# Nanobody recognition of a phage replisome organizer domain

The site on this phage replisome organizer N-terminal domain-containing protein, from Phascolarctobacterium, poses a problem of mixed chemistry. Its helices, strands and loops place nonpolar side chains close to glutamates, amides and hydroxyl groups. A binder must cover the former while accommodating the latter, which are costly to remove from water without a new hydrogen-bonding partner.

Target sequence: MKDEKIHLVLHPDFFKQLKVKKMLRLPYGDKYLVIYIKMMLLAGKNDGYLKYDCKQEEFVEYLSLDLDESTNMVAEVLTFLLTNELAETHGKTAYLNGATYIGDNICSKETENKQ

Starting nanobody (VHH) sequence: QVQLQESGGGLVQAGGSLRLSCAASGSTGPIYRMGWYRQAPGKEREFVAGITRTLVTNYADSVKGRFTISRDNAKNTVYLQMNSLKPEDTAVYYCAVYQIGVSSSSSSDDLLSEYWGQGTQVTVSS

Residues are numbered sequentially along each chain, without an antibody numbering scheme. All structures and binding effects described here come from computational prediction, not from laboratory experiments. Each candidate is built from and compared with the template, the best design up to that point.

## The helical face and neighbouring loops

The first candidate combines V to T at position 56, in CDR2, with Y to V at position 98, in CDR3, and is predicted to be severely damaging. In the template, binder V56 rests against target P27 and Y28, while binder Y98 covers target T79 and T83. The candidate has no reliable modelled placement. Added polarity at one nonpolar contact and lost reach at the other are both plausible causes.

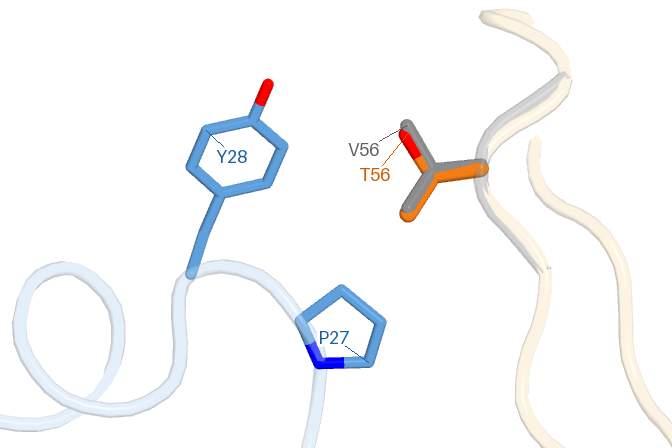
V to T at position 56, overlaid on the template's pose near target P27 and Y28, with the old side chain gray, the new one orange and target residues blue. Throughout, dashed lines are the polar contacts of just the one model drawn; the text follows the consensus of the predictions, so the two can differ.

With R to L at position 33, in CDR1, and T to S at position 54, in CDR2, the modelled interaction gets stronger. Binder R33 only grazes target Y32 and E76, whereas leucine settles against target T79. Binder S54 hydrogen bonds to target E76 through both backbone and side chain, replacing the threonine's contact with target N72. Binder T52 also gains a hydrogen bond to E76, although binder K64 now lies near the like-charged target R25. Either mutation could account for the gain, and both enter the template.

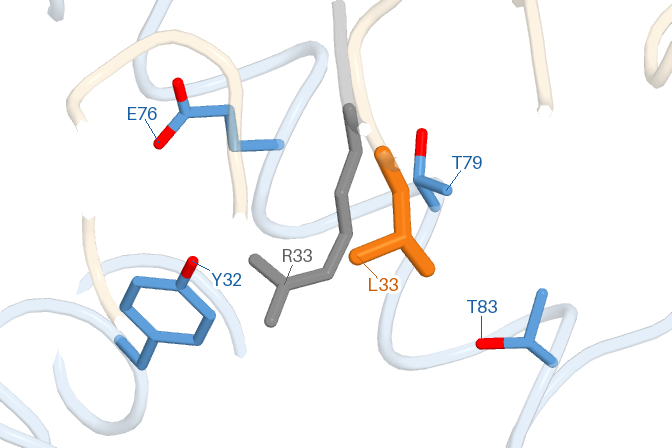
R to L at position 33, with target Y32, E76, T79 and T83.

D to N at position 110, in CDR3, is predicted to be neutral. Asparagine keeps the backbone hydrogen bond to target Q56 and adds a hydrogen bond to target T89. The negative charge thus seems dispensable, but the template retains aspartate.

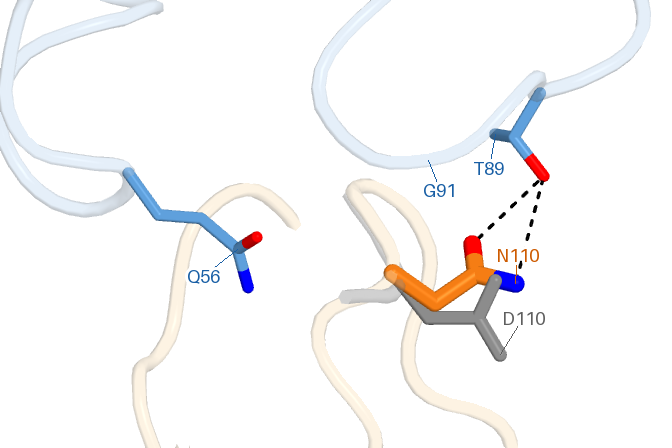
D to N at position 110, with target Q56, T89 and G91.

The next candidate pairs T to S at position 28, in CDR1, with V to I at position 56, and is predicted to be advantageous. Neither residue at binder position 28 holds a persistent contact with the target. In this template binder V56 meets target L26 and P27, and isoleucine extends that coverage to target Y28 and Y32. Its extra carbon probably fills the nonpolar patch more completely. Both mutations are carried forward, although binder I100 loses a contact with target T79.

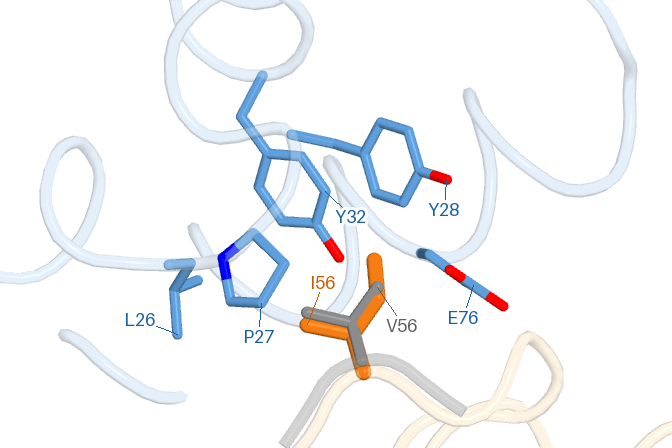
V to I at position 56, with target L26, P27, Y28, Y32 and E76.

Changing T to A at position 52, in CDR2, together with I to N at position 56 makes the modelled interaction much weaker. Binder A52 still touches target E76 but cannot hydrogen bond to it, and the backbone bond from binder R53 to E76 also disappears. Binder N56 keeps target P27 and forms a hydrogen bond to target Y32, but gives up L26 and Y28. The new polar bond appears to be poor compensation for these losses, though the mutations cannot be judged separately.

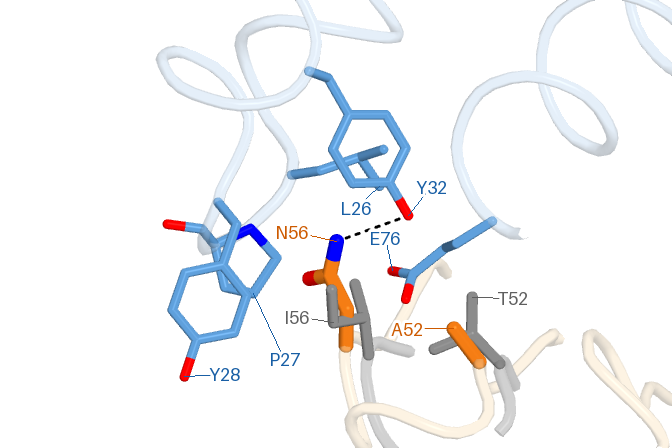
I to N at position 56 and T to A at position 52, with target L26, P27, Y28, Y32 and E76.

## Position 110 and the CDR2 contacts

D to N at position 110, now made on the template containing I56, is predicted to be tolerated, with no appreciable change. Asparagine again preserves the backbone bond to target Q56 and adds one to target T89. Binder I100 recovers its contact with target T79, and binder V102 gains a backbone bond to Q56. These additions bring no evident advantage, and the mutation is not adopted.

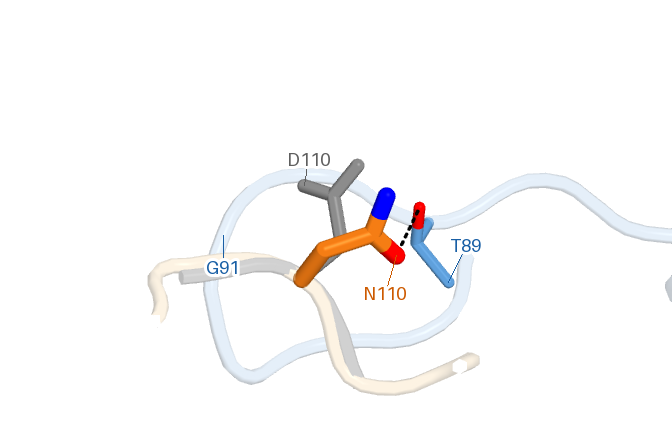
D to N at position 110, with target T89 and G91.

Reversing the charge, with D to R at position 110, is predicted to be neutral. The backbone bond to target Q56 persists, and the same contacts appear at binder I100 and V102. Acidic, uncharged and basic residues perform alike here, presumably because the consistent contact is made by the main chain. The template is unchanged.

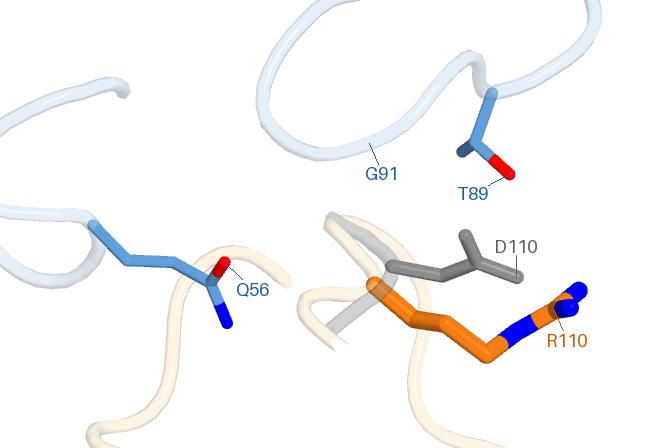
D to R at position 110, with target Q56, T89 and G91.

A candidate with I to V at position 56 is predicted to be deleterious. Valine touches target P27 and Y28 but no longer reaches L26 or Y32. Because binder S28 remains in place, this reversal isolates the contribution of isoleucine and supports the inference that fuller coverage of the patch matters. The template keeps I56.

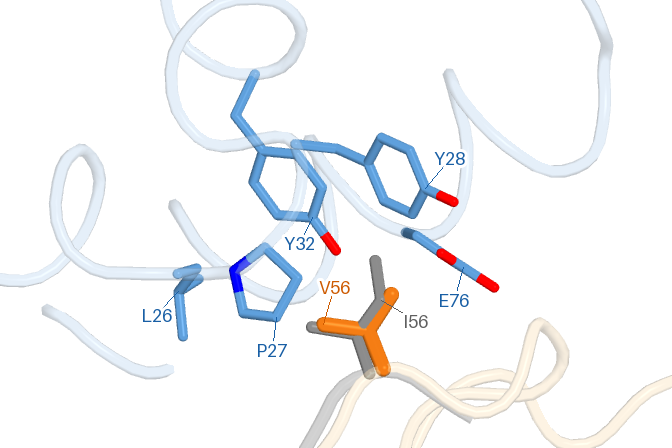
I to V at position 56, with target L26, P27, Y28, Y32 and E76.

For S to D at position 54, the modelled interaction becomes far weaker. Binder S54 hydrogen bonds to target E76, whereas aspartate brings a second negative charge close to that glutamate and bonds instead to target N72. The backbone bond from binder R53 to E76 is lost, as is the contact between binder I56 and target Y32. Charge repulsion probably displaces the loop, spreading the damage beyond the mutated residue.

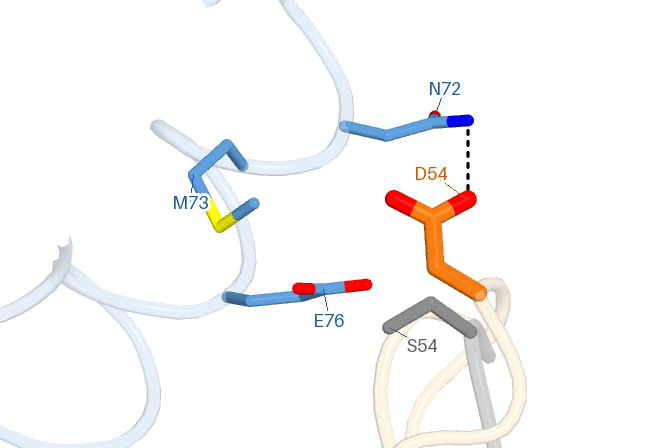
S to D at position 54, with target N72, M73 and E76.

## The CDR3 leucines and the surroundings of E76

L to M at position 111 and L to V at position 112, both in CDR3, are together predicted to be highly damaging. Binder L111 lies against target F59 and T89 and shares a main-chain hydrogen bond with target G91, while binder L112 meets target L82. The candidate cannot be positioned with confidence, so its contacts offer no explanation. Since both replacements are hydrophobic, shape or reach may matter at one or both positions.

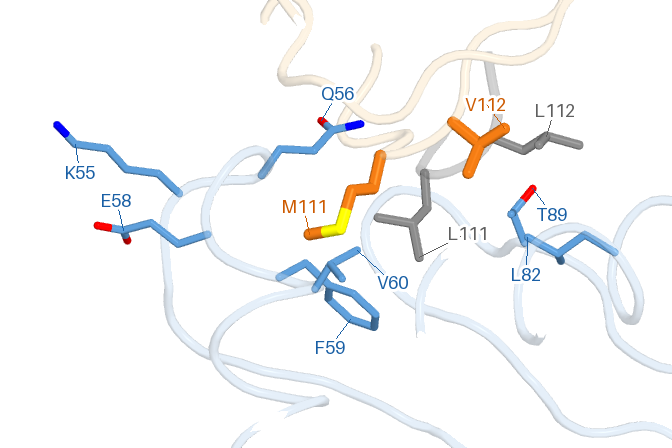
L to M at position 111 and L to V at position 112, overlaid on the template's pose near target Q56, F59, V60, L82 and T89.

Combining T to E at position 52 with I to P at position 56 is predicted to be strongly deleterious. Binder E52 hydrogen bonds to target Y32, but replaces the threonine's bond to target E76 with a close approach of like charges. Binder P56 retains only target P27 from the nonpolar patch, and its ring also restricts the backbone. Repulsion and lost coverage may both contribute.

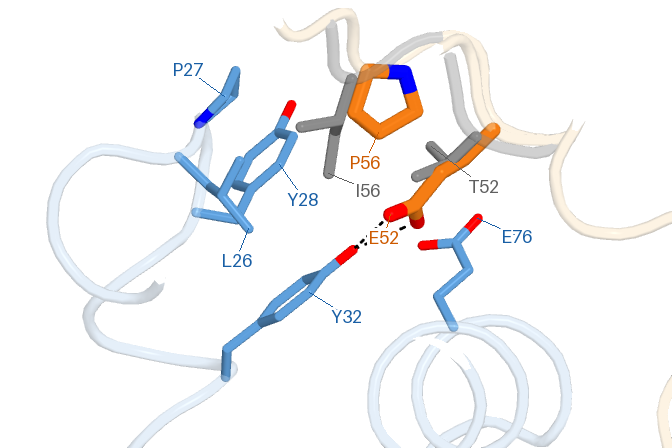
I to P at position 56 and T to E at position 52, with target L26, P27, Y28, Y32 and E76.

The modelled interaction gets much weaker with T to N at position 52 and G to S at position 101, in CDR3. In the template, binder T52 bonds to target E76, and binder G101 pairs its backbone with that of target E57. No dependable arrangement emerges for the candidate. Glycine may allow a close approach or a conformation that serine disfavors, but the asparagine could equally be responsible.

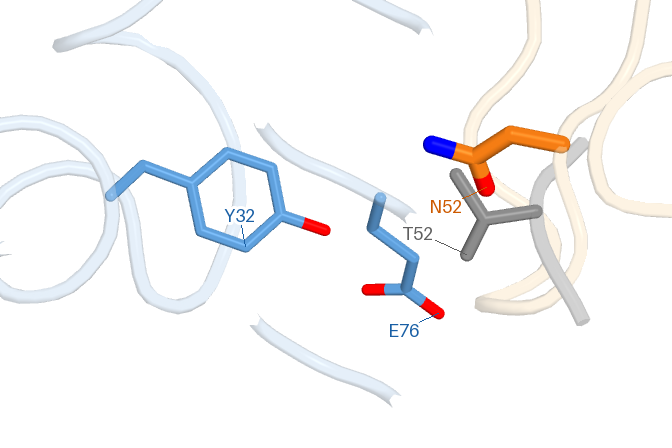
T to N at position 52, with target Y32 and E76.

Another candidate carries L to H at position 33 and L to V at position 111, and is predicted to be very damaging. Its placement is too uncertain to assign contacts. Histidine introduces a polar ring where binder L33 meets target T79, and valine shortens the side chain that reaches target F59 and T89. Either could undermine a close nonpolar fit.

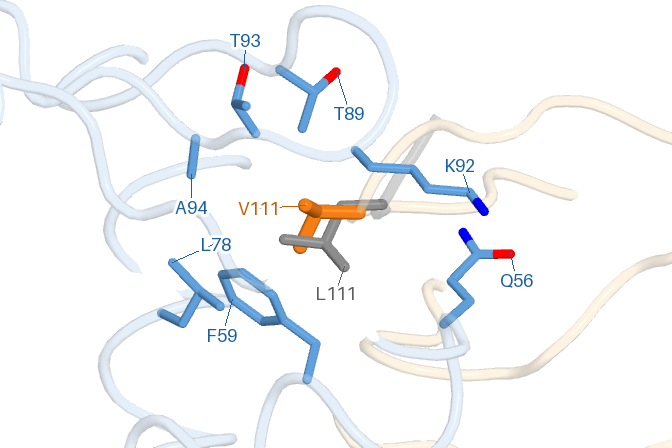
L to V at position 111, with target Q56, F59, L78, T89 and neighbouring residues.

D to R at position 110 with L to I at position 112 is predicted to be markedly deleterious. Binder R110 preserves the backbone bond to target Q56, and binder I112 touches target T89 as well as L82, so these contacts do not explain the decline. Arginine alone is tolerated on this same template, which points to isoleucine or to the combination. Branching next to the backbone, a feature of both I112 and the earlier V112, may suit this position poorly.

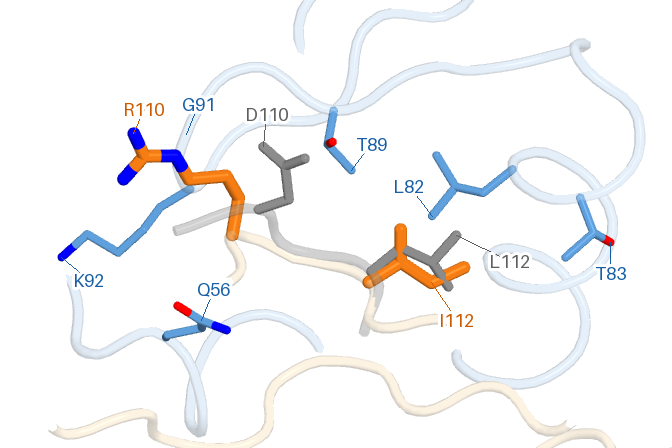
D to R at position 110 and L to I at position 112, with target Q56, L82, T83, T89 and neighbouring residues.

On its own, T to M at position 52 is predicted to be beneficial. Methionine gives up the hydrogen bond to target E76, but still lies along that residue and now reaches target F80. Elsewhere, binder Y32 gains a contact with target N72, and the contacts of binder I100 with T79 and V102 with Q56 appear. A long, flexible nonpolar chain seems to be worth more here than the threonine's hydroxyl, offering a reach to the aromatic ring not seen with alanine or glutamate. This candidate becomes the template.

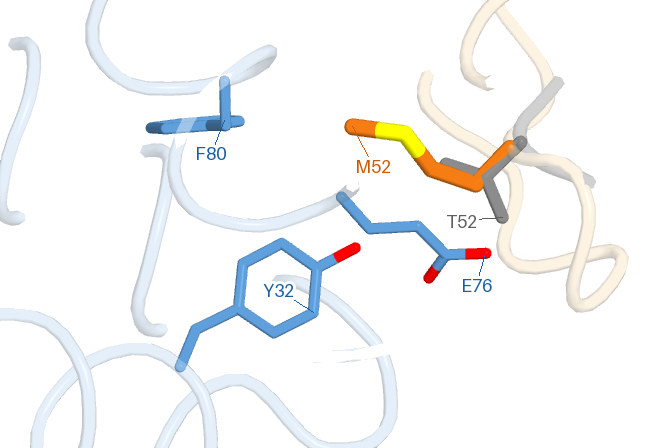
T to M at position 52, with target Y32, E76 and F80.

## Contacts around A75 and T79

Introducing Y to H at position 32, in CDR1, alongside D to Y at position 110 leaves the modelled interaction substantially weaker. Binder Y32 rests on target N72 and A75, whereas the smaller histidine only brushes A75 and T79. Binder Y110 keeps the backbone bond to target Q56 but loses the aspartate's contact with T89, and binder R53 loses its backbone bond to E76. The earlier tolerance at position 110 casts suspicion on histidine, although tyrosine is never tested alone there.

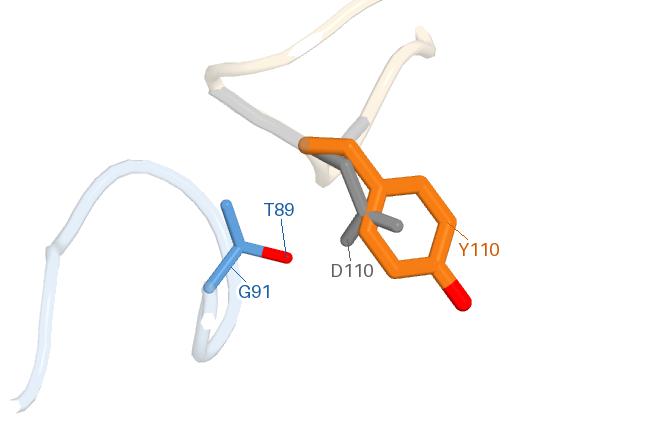
D to Y at position 110, with target T89 and G91.

I to K at position 100, in CDR3, is predicted to be severely damaging. Binder I100 sits among target V60, L78 and T79, and the lysine candidate yields no trustworthy model of the complex. The likely cause is the cost of placing a charge in these largely nonpolar surroundings.

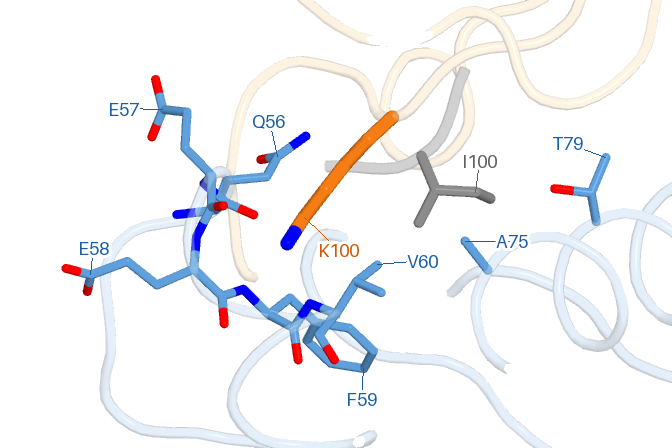
I to K at position 100, overlaid on the template's pose near target E57, F59, V60, A75 and T79.

## The assembled interface

The best design is the template containing M52, which also carries S28, L33, S54 and I56. Its interface is modelled with confidence, and its predicted interaction is far stronger than that of the starting nanobody.

Final sequence: QVQLQESGGGLVQAGGSLRLSCAASGSSGPIYLMGWYRQAPGKEREFVAGIMRSLITNYADSVKGRFTISRDNAKNTVYLQMNSLKPEDTAVYYCAVYQIGVSSSSSSDDLLSEYWGQGTQVTVSS

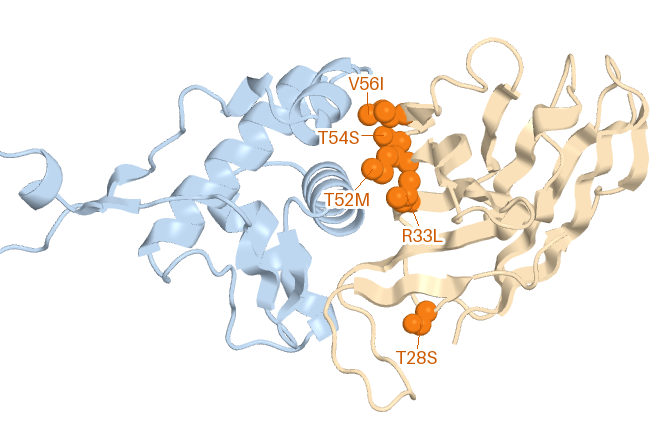
The final complex, with the target pale blue, the binder pale orange and side chains that differ from the start shown as orange spheres.

The predictions favor well-fitted nonpolar side chains around a small polar core. Single mutations give the clearest support for binder M52 reaching target F80, I56 covering target L26, P27, Y28 and Y32, and I100 lying against target V60, L78 and T79. At target E76 they favor a small, uncharged hydrogen bond donor such as binder S54, accompanied by the backbone of binder R53.

Evidence from paired mutations, which is less specific, favors leucines at binder positions 33, 111 and 112, against target T79, F59 and L82 respectively. It also supports keeping tyrosines at positions 32 and 98, and glycine at 101 for the backbone pairing with target E57. Position 110 accepts aspartate, asparagine or arginine while its backbone holds target Q56. The changes to avoid, according to the predictions, are negative charge beside target E76, lysine at binder position 100, shorter or more polar residues at 56, and probably branching next to the backbone at 112.